# Reshaping a nanobody interface against a barnase inhibitor

The target was a bacterial barnase inhibitor, and the binder was a nanobody (VHH).

Target sequence: MTIILHFLRYIGRITMLTFTIDLTTVHSYFGLHEHLKEVFSLPDWYGRNMDALWDMLHCAFDEPATIEVIGVNGVRKDLKDVVRRLQLVLSYLEEEDGVLISYVRS

Starting nanobody: EVQLVESGGGLVQPGGSLRLSCVGSGRTIRHYIIGWYRQAPGQEPEFLARIFNAGTKEYADSVKGRFTISRDLAKSTVYLQMDYLKPEDTAVYYCNAYDVFRDTEAWGQGTQVTVSS

Modelled complex:
């Protein structure tokens, strides 16, 4: 955690924790969940499915947070369904937990 | 940062019960995933149970039906109720808090549970 992030959290909570999901680097179902594990620093016991992702993230954010998603429209055909399920999880995080979701290039 | 202290361990006869407590301080435990683990001498640590941020619970197969995790957010405490204890449950029991934001785990100091006649 950098000194800048520490100070920003300290002086009024105007800072956003930012997480970037870069789907342009994702080429398989397994690769998607390894990417998500890396992005959110999930533990080794992470269940690697969308229900598990929801359990990890729902009510986990105690500060304002943004999740940025890159490359939704360019995913492989065989991954489009799982990416749509990811988007549903993200929409529930936005609706229920107040997380901001930002789609880049989409 | 959250700090965790376990208590409630002790000596109990087979078939008996204990309730372990894990008290968190420093930050609210509501935003952490809290888990219970145990380690016997010469063994790898074993996951037992966890309670997710929103209250969903997960149990290891070895303890389903005998152990129950719960929490009291007002007291900043997570409990592990252990019933029908067996000698193989003898171990040091640890609670753990996982913080998704910080890529960190906090561990308690552990509490000894000994099941012996």

Residues are numbered sequentially along each chain, without an antibody numbering scheme. The site on the target comprised strand residues Leu17 and Phe19, helical residues Phe40 and Trp54 to Leu57, and loop residues Ser41 to Pro43, Trp45 and His58 to Glu63.

Each candidate was made from, and compared with, the best design so far, called the parent. All structures and outcomes here are computed predictions, and none was tested in the laboratory.

## CDR1 and CDR2 around the target's Trp45 and His58

The first candidate combined I33N/A54V. The binder's Ile33 had rested against the target's Trp45 and Met56, and its Ala54 against His58 and Cys59. Predicted binding was far weaker, and the starting design remained the parent. No reliable binding geometry emerged. A polar amide may have suited the hydrophobic patch poorly, but neither mutation was tried alone.

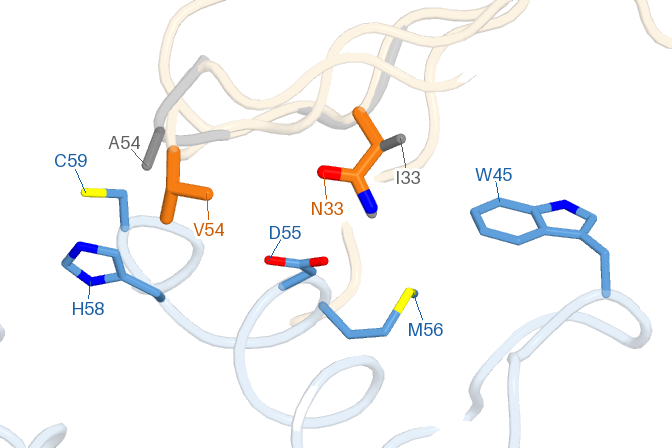
I33N/A54V laid onto the parent's pose near target Trp45, Met56, His58 and Cys59, with old side chains gray, new ones orange and target residues blue. Each close-up shows one of several predicted models, with close polar atoms joined by dashes; the description keeps to bonds found in a majority of the models.

A54Q changed only the alanine that touched the target's His58 and Cys59. This candidate was expected to be a weaker binder and was dropped. Gln54 kept the His58 contact and hydrogen-bonded to target Asp55, but the binder's Asn53 lost its bond to the Met56 backbone. The long, flexible side chain may have unsettled the loop.

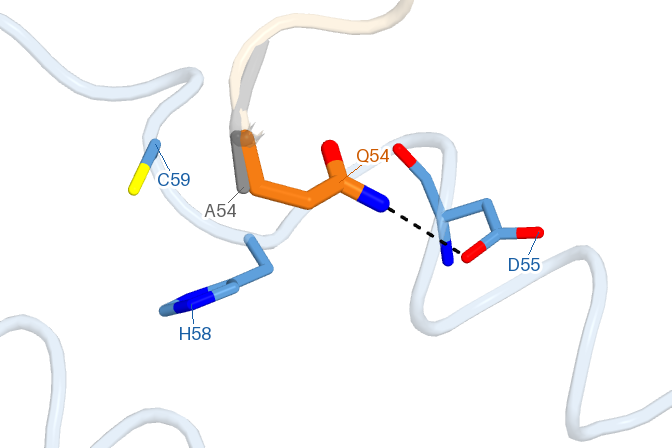
A54Q beside target Asp55, His58 and Cys59.

R50F put an aromatic ring in place of the arginine lying against target Trp45. It was predicted to diminish binding greatly, so Arg50 stayed. The complex could not be modelled with confidence. Arginine can hold its positive charge against a tryptophan ring, and phenylalanine may have forfeited such a cation–π interaction.

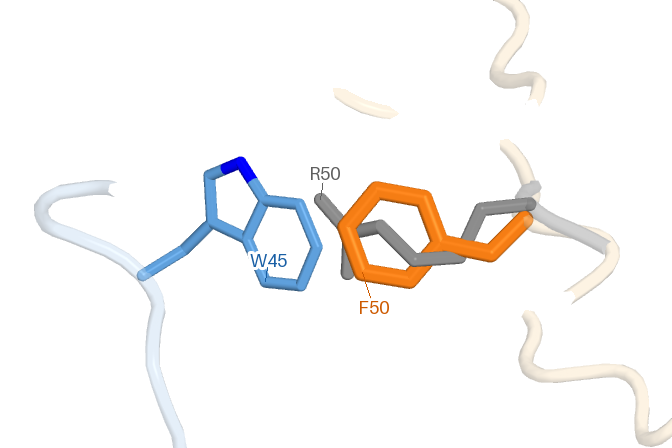
R50F laid onto the parent's pose, next to target Trp45.

## The target's Ser41 to Trp45 loop and His58 region

In CDR3, D103L replaced an aspartate that touched target Ser41. Predicted binding was essentially unchanged, and the parent was retained. Leucine made the same contact, suggesting that it did not depend on charge.

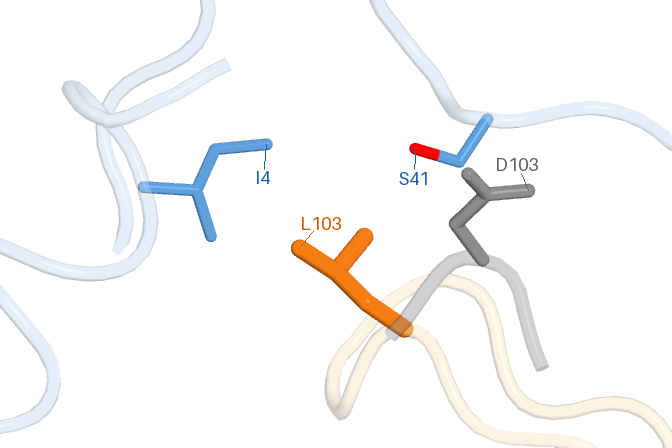
D103L with target Ile4 and Ser41.

N53V altered the CDR2 asparagine that hydrogen-bonded to the target's backbone at Met56 and His58 and lay against Cys59 and Ala60. The candidate was expected to be a much weaker binder and was discarded. It had no dependable placement on the target. Valine branches close to the backbone and may have resisted a turn that asparagine adopts readily.

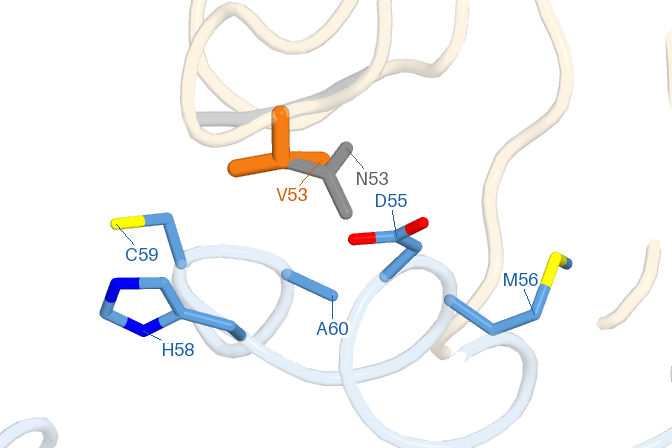
N53V laid onto the parent's pose among target Met56, His58, Cys59 and Ala60.

R50G removed the side chain that met target Trp45. Predicted binding fell sharply, and the parent stood. No trustworthy complex was available to inspect, but glycine presumably left the tryptophan uncovered.

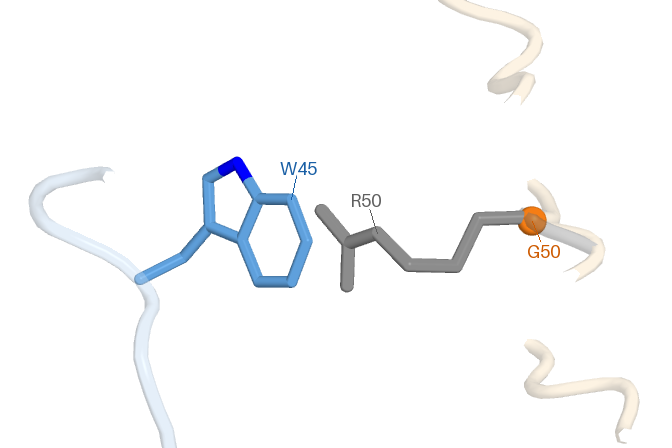
R50G overlaid on the parent's pose at target Trp45.

R50W exchanged the same arginine, opposite target Trp45, for the largest aromatic side chain. This was predicted to diminish binding severely and was not kept. The binding mode was again unresolved. Ring surface apparently could not substitute for arginine's charge or flexible reach.

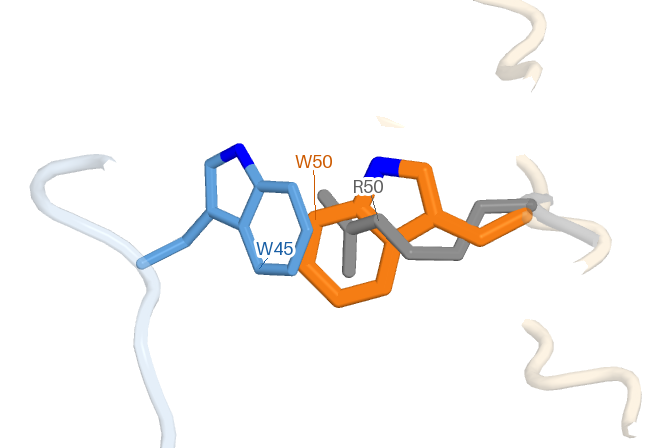
R50W placed in the parent's pose beside target Trp45.

## Charged and polar contacts across the three CDRs

R27N/N53D changed the binder's Arg27, which formed a salt bridge with target Asp62, and its Asn53, which bonded to the target's Met56 and His58 backbone. Predicted binding was much weaker, so both mutations were dropped. The nanobody found no convincing position. Losing the salt bridge or placing an acid near target Asp55 could each have contributed.

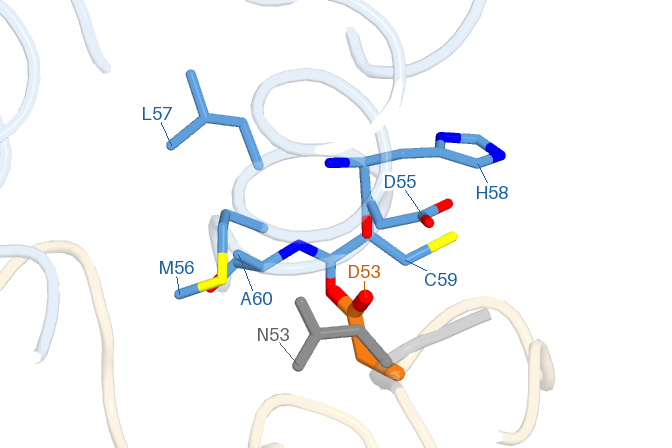
N53D laid onto the parent's pose along target Asp55 to Ala60.

R102D reversed the charge of a CDR3 residue that only grazed target Glu63. The candidate was expected to bind about as well as the parent, which was kept. Asp102 had no lasting target contact, and the binder's His31 and Asn53 lost hydrogen bonds to the backbone of Cys59 and Met56, respectively. The contacts did not explain why these losses cost so little.

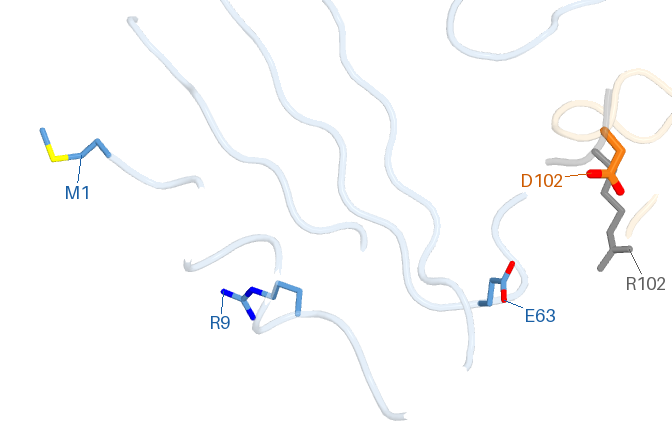
R102D with target Met1, Arg9 and Glu63.

R50Q/D103I replaced the binder residues touching target Trp45 and Ser41, respectively. The pair was predicted to diminish binding greatly and was set aside. No contacts could be assigned reliably. Because position 103 had tolerated leucine while every Arg50 replacement had fared badly, losing the arginine was the likelier cause, though it was not isolated here.

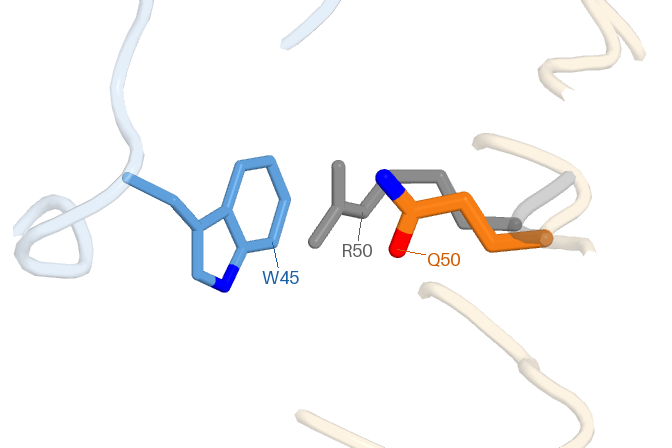
R50Q next to target Trp45.

## The hydrophobic surface around the target's Met56 and Phe61

I33S/Y98F shortened the isoleucine lying against target Trp45 and Met56, and removed the hydroxyl from a tyrosine that bonded to the Ser41 backbone and touched Pro43. Predicted binding was weaker, and the parent stayed. Ser33 only brushed Trp45, while Phe98 met Pro43 and Met56 without the hydrogen bond. CDR2 also traded contacts with target Cys59 for new ones with Asp55. Either the reduced hydrophobic cover or the missing hydroxyl may have been responsible.

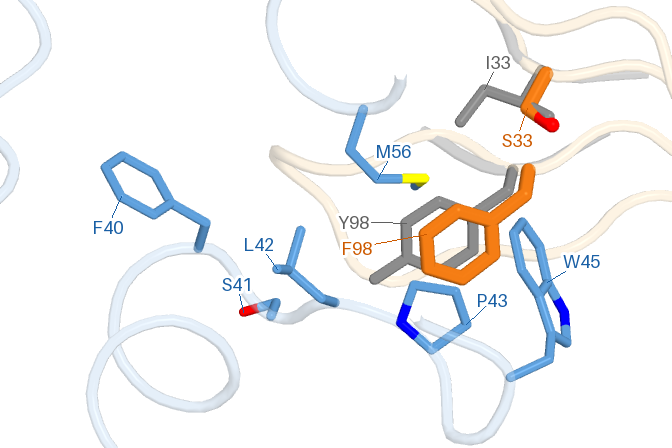
I33S/Y98F near target Ser41, Pro43, Trp45 and Met56.

V100P replaced a CDR3 valine in light contact with the target's Phe40, Ser41, Leu42, Met56 and Leu57. The result was expected to be a weaker binder and was not carried forward. Pro100 settled against Met56, and the binder's Phe101 gained contact with Phe40, so the contacts alone did not explain the decline. Proline may have constrained the loop unfavorably.

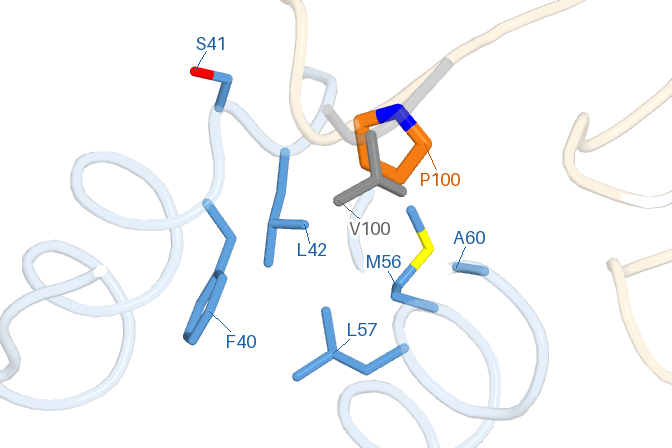
V100P among target Phe40, Ser41, Leu42, Met56 and Leu57.

F101I changed the neighboring phenylalanine, which spanned target Leu17, Phe19, Ala60, Phe61 and Asp62. It was predicted to boost binding, and this candidate became the parent. Ile101 kept Phe19, Ala60 and Phe61 as partners. A compact aliphatic side chain perhaps fitted this hydrophobic patch more comfortably than a broad ring, even while touching less of it.

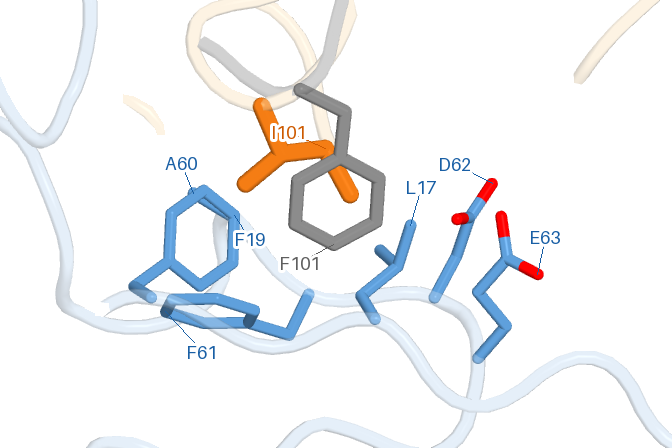
F101I facing target Leu17, Phe19, Ala60, Phe61 and Asp62.

## Along the target from Trp54 to Glu63

N53I placed isoleucine where asparagine bonded to the target's Met56 and His58 backbone and touched Cys59 and Ala60. Predicted binding was far weaker than for the F101I parent, which was retained. The model gave no credible arrangement of the complex. As with valine, branching near the backbone may have been incompatible with the CDR2 turn.

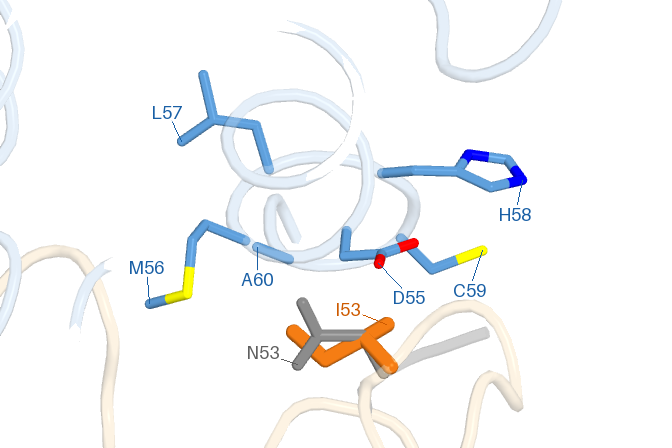
N53I overlaid on the parent's pose along target Asp55 to Ala60.

D99R reversed the charge of a CDR3 aspartate that had no stable contact with the target. The candidate was expected to be a stronger binder and became the parent, with F101I retained. Arg99 formed a salt bridge with target Asp62 and a hydrogen bond to the Ala60 backbone, while the binder's Arg27 lost its own bridge to Asp62. Nearby, Val100 closed onto target Leu42 and Met56, and Ile101 made a backbone-to-backbone hydrogen bond with target Phe40. A positive charge probably complemented the acidic target loop better than a negative one.

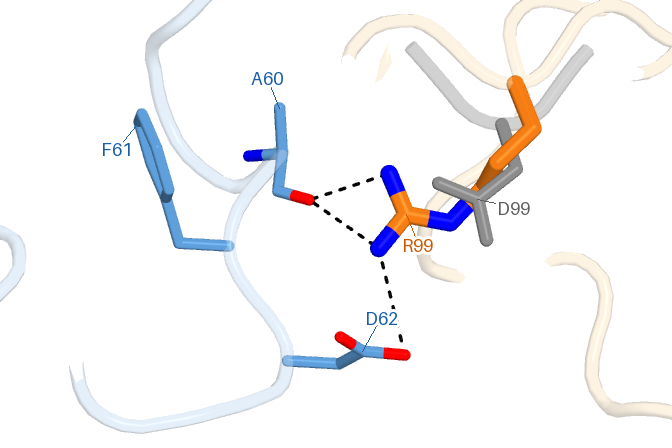
D99R beside target Ala60, Phe61 and Asp62.

N53G/A54T removed the asparagine side chain that bonded to the target's Met56 and His58 backbone, and enlarged the alanine that touched His58 and Cys59. Predicted binding was stronger, and both mutations were kept. Gly53 made only glancing contacts, whereas Thr54 lay against target Trp54, Asp55 and His58 and hydrogen-bonded to Asp55, as did the binder's Thr56. Arg27 regained its bridge to target Asp62, and Arg99 added one to Glu63. However, CDR3 lost its hydrogen bonds to Ala60 and Phe40 and its contact with Leu42.

Glycine, like asparagine, accepts backbone angles that valine and isoleucine disfavor, so it may have preserved the turn while threonine engaged Asp55. Neither mutation was tried alone, but the Asn53 hydrogen bonds were evidently dispensable in this setting.

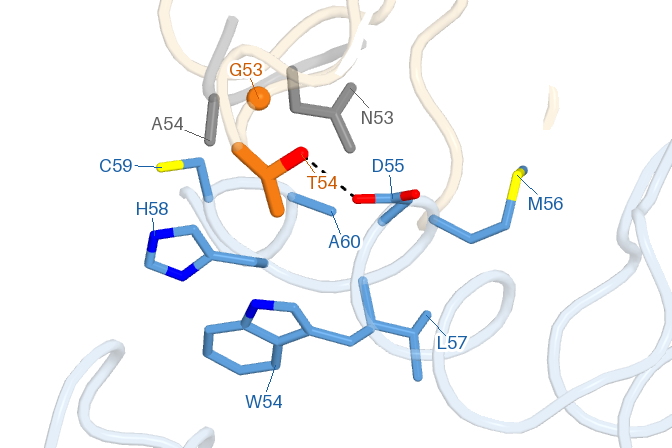
N53G/A54T along target Trp54 to Ala60.

## The interface as a whole

The best design carried N53G/A54T/D99R/F101I. It was expected to be a far stronger binder than the starting nanobody, and its interface was modelled with confidence.

Final nanobody: EVQLVESGGGLVQPGGSLRLSCVGSGRTIRHYIIGWYRQAPGQEPEFLARIFGTGTKEYADSVKGRFTISRDLAKSTVYLQMDYLKPEDTAVYYCNAYRVIRDTEAWGQGTQVTVSS

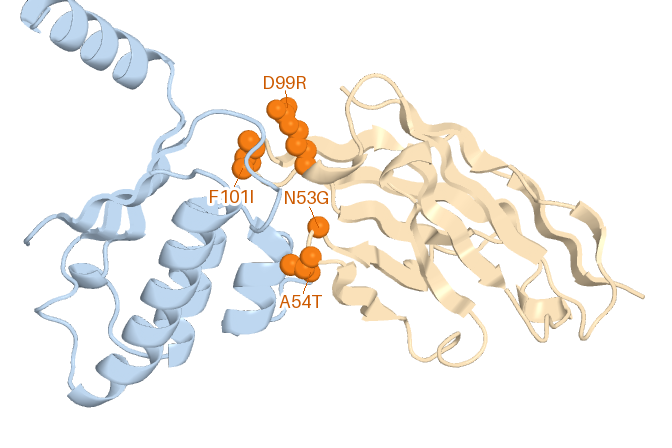
The whole final complex, with the target pale blue, the binder pale orange and the side chains that differ from the start as orange spheres.

The predictions favored a binder that covered the target's Trp45 and Met56 with hydrophobic Ile33 and Phe52, supported by Arg50 against Trp45 and Val100 against Met56. They preferred a compact aliphatic residue at position 101 for the target's Phe19 and Phe61 patch. Positive side chains suited the acidic Asp62 and Glu63, which the binder's Arg27, Arg99 and Arg102 engaged between them. In CDR2, the favored pairing was Gly53 with Thr54, with hydroxyls at positions 54 and 56 meeting target Asp55. The binder's His31 and Tyr98 supplied hydrogen bonds to the target backbone, while position 103 accepted either aspartate or leucine.

The predictions argued against replacing Arg50, and against valine or isoleucine at position 53, glutamine at 54 or proline at 100. Polar residues at 33 and aspartate at 53 also looked unfavorable, although those were seen only alongside other mutations.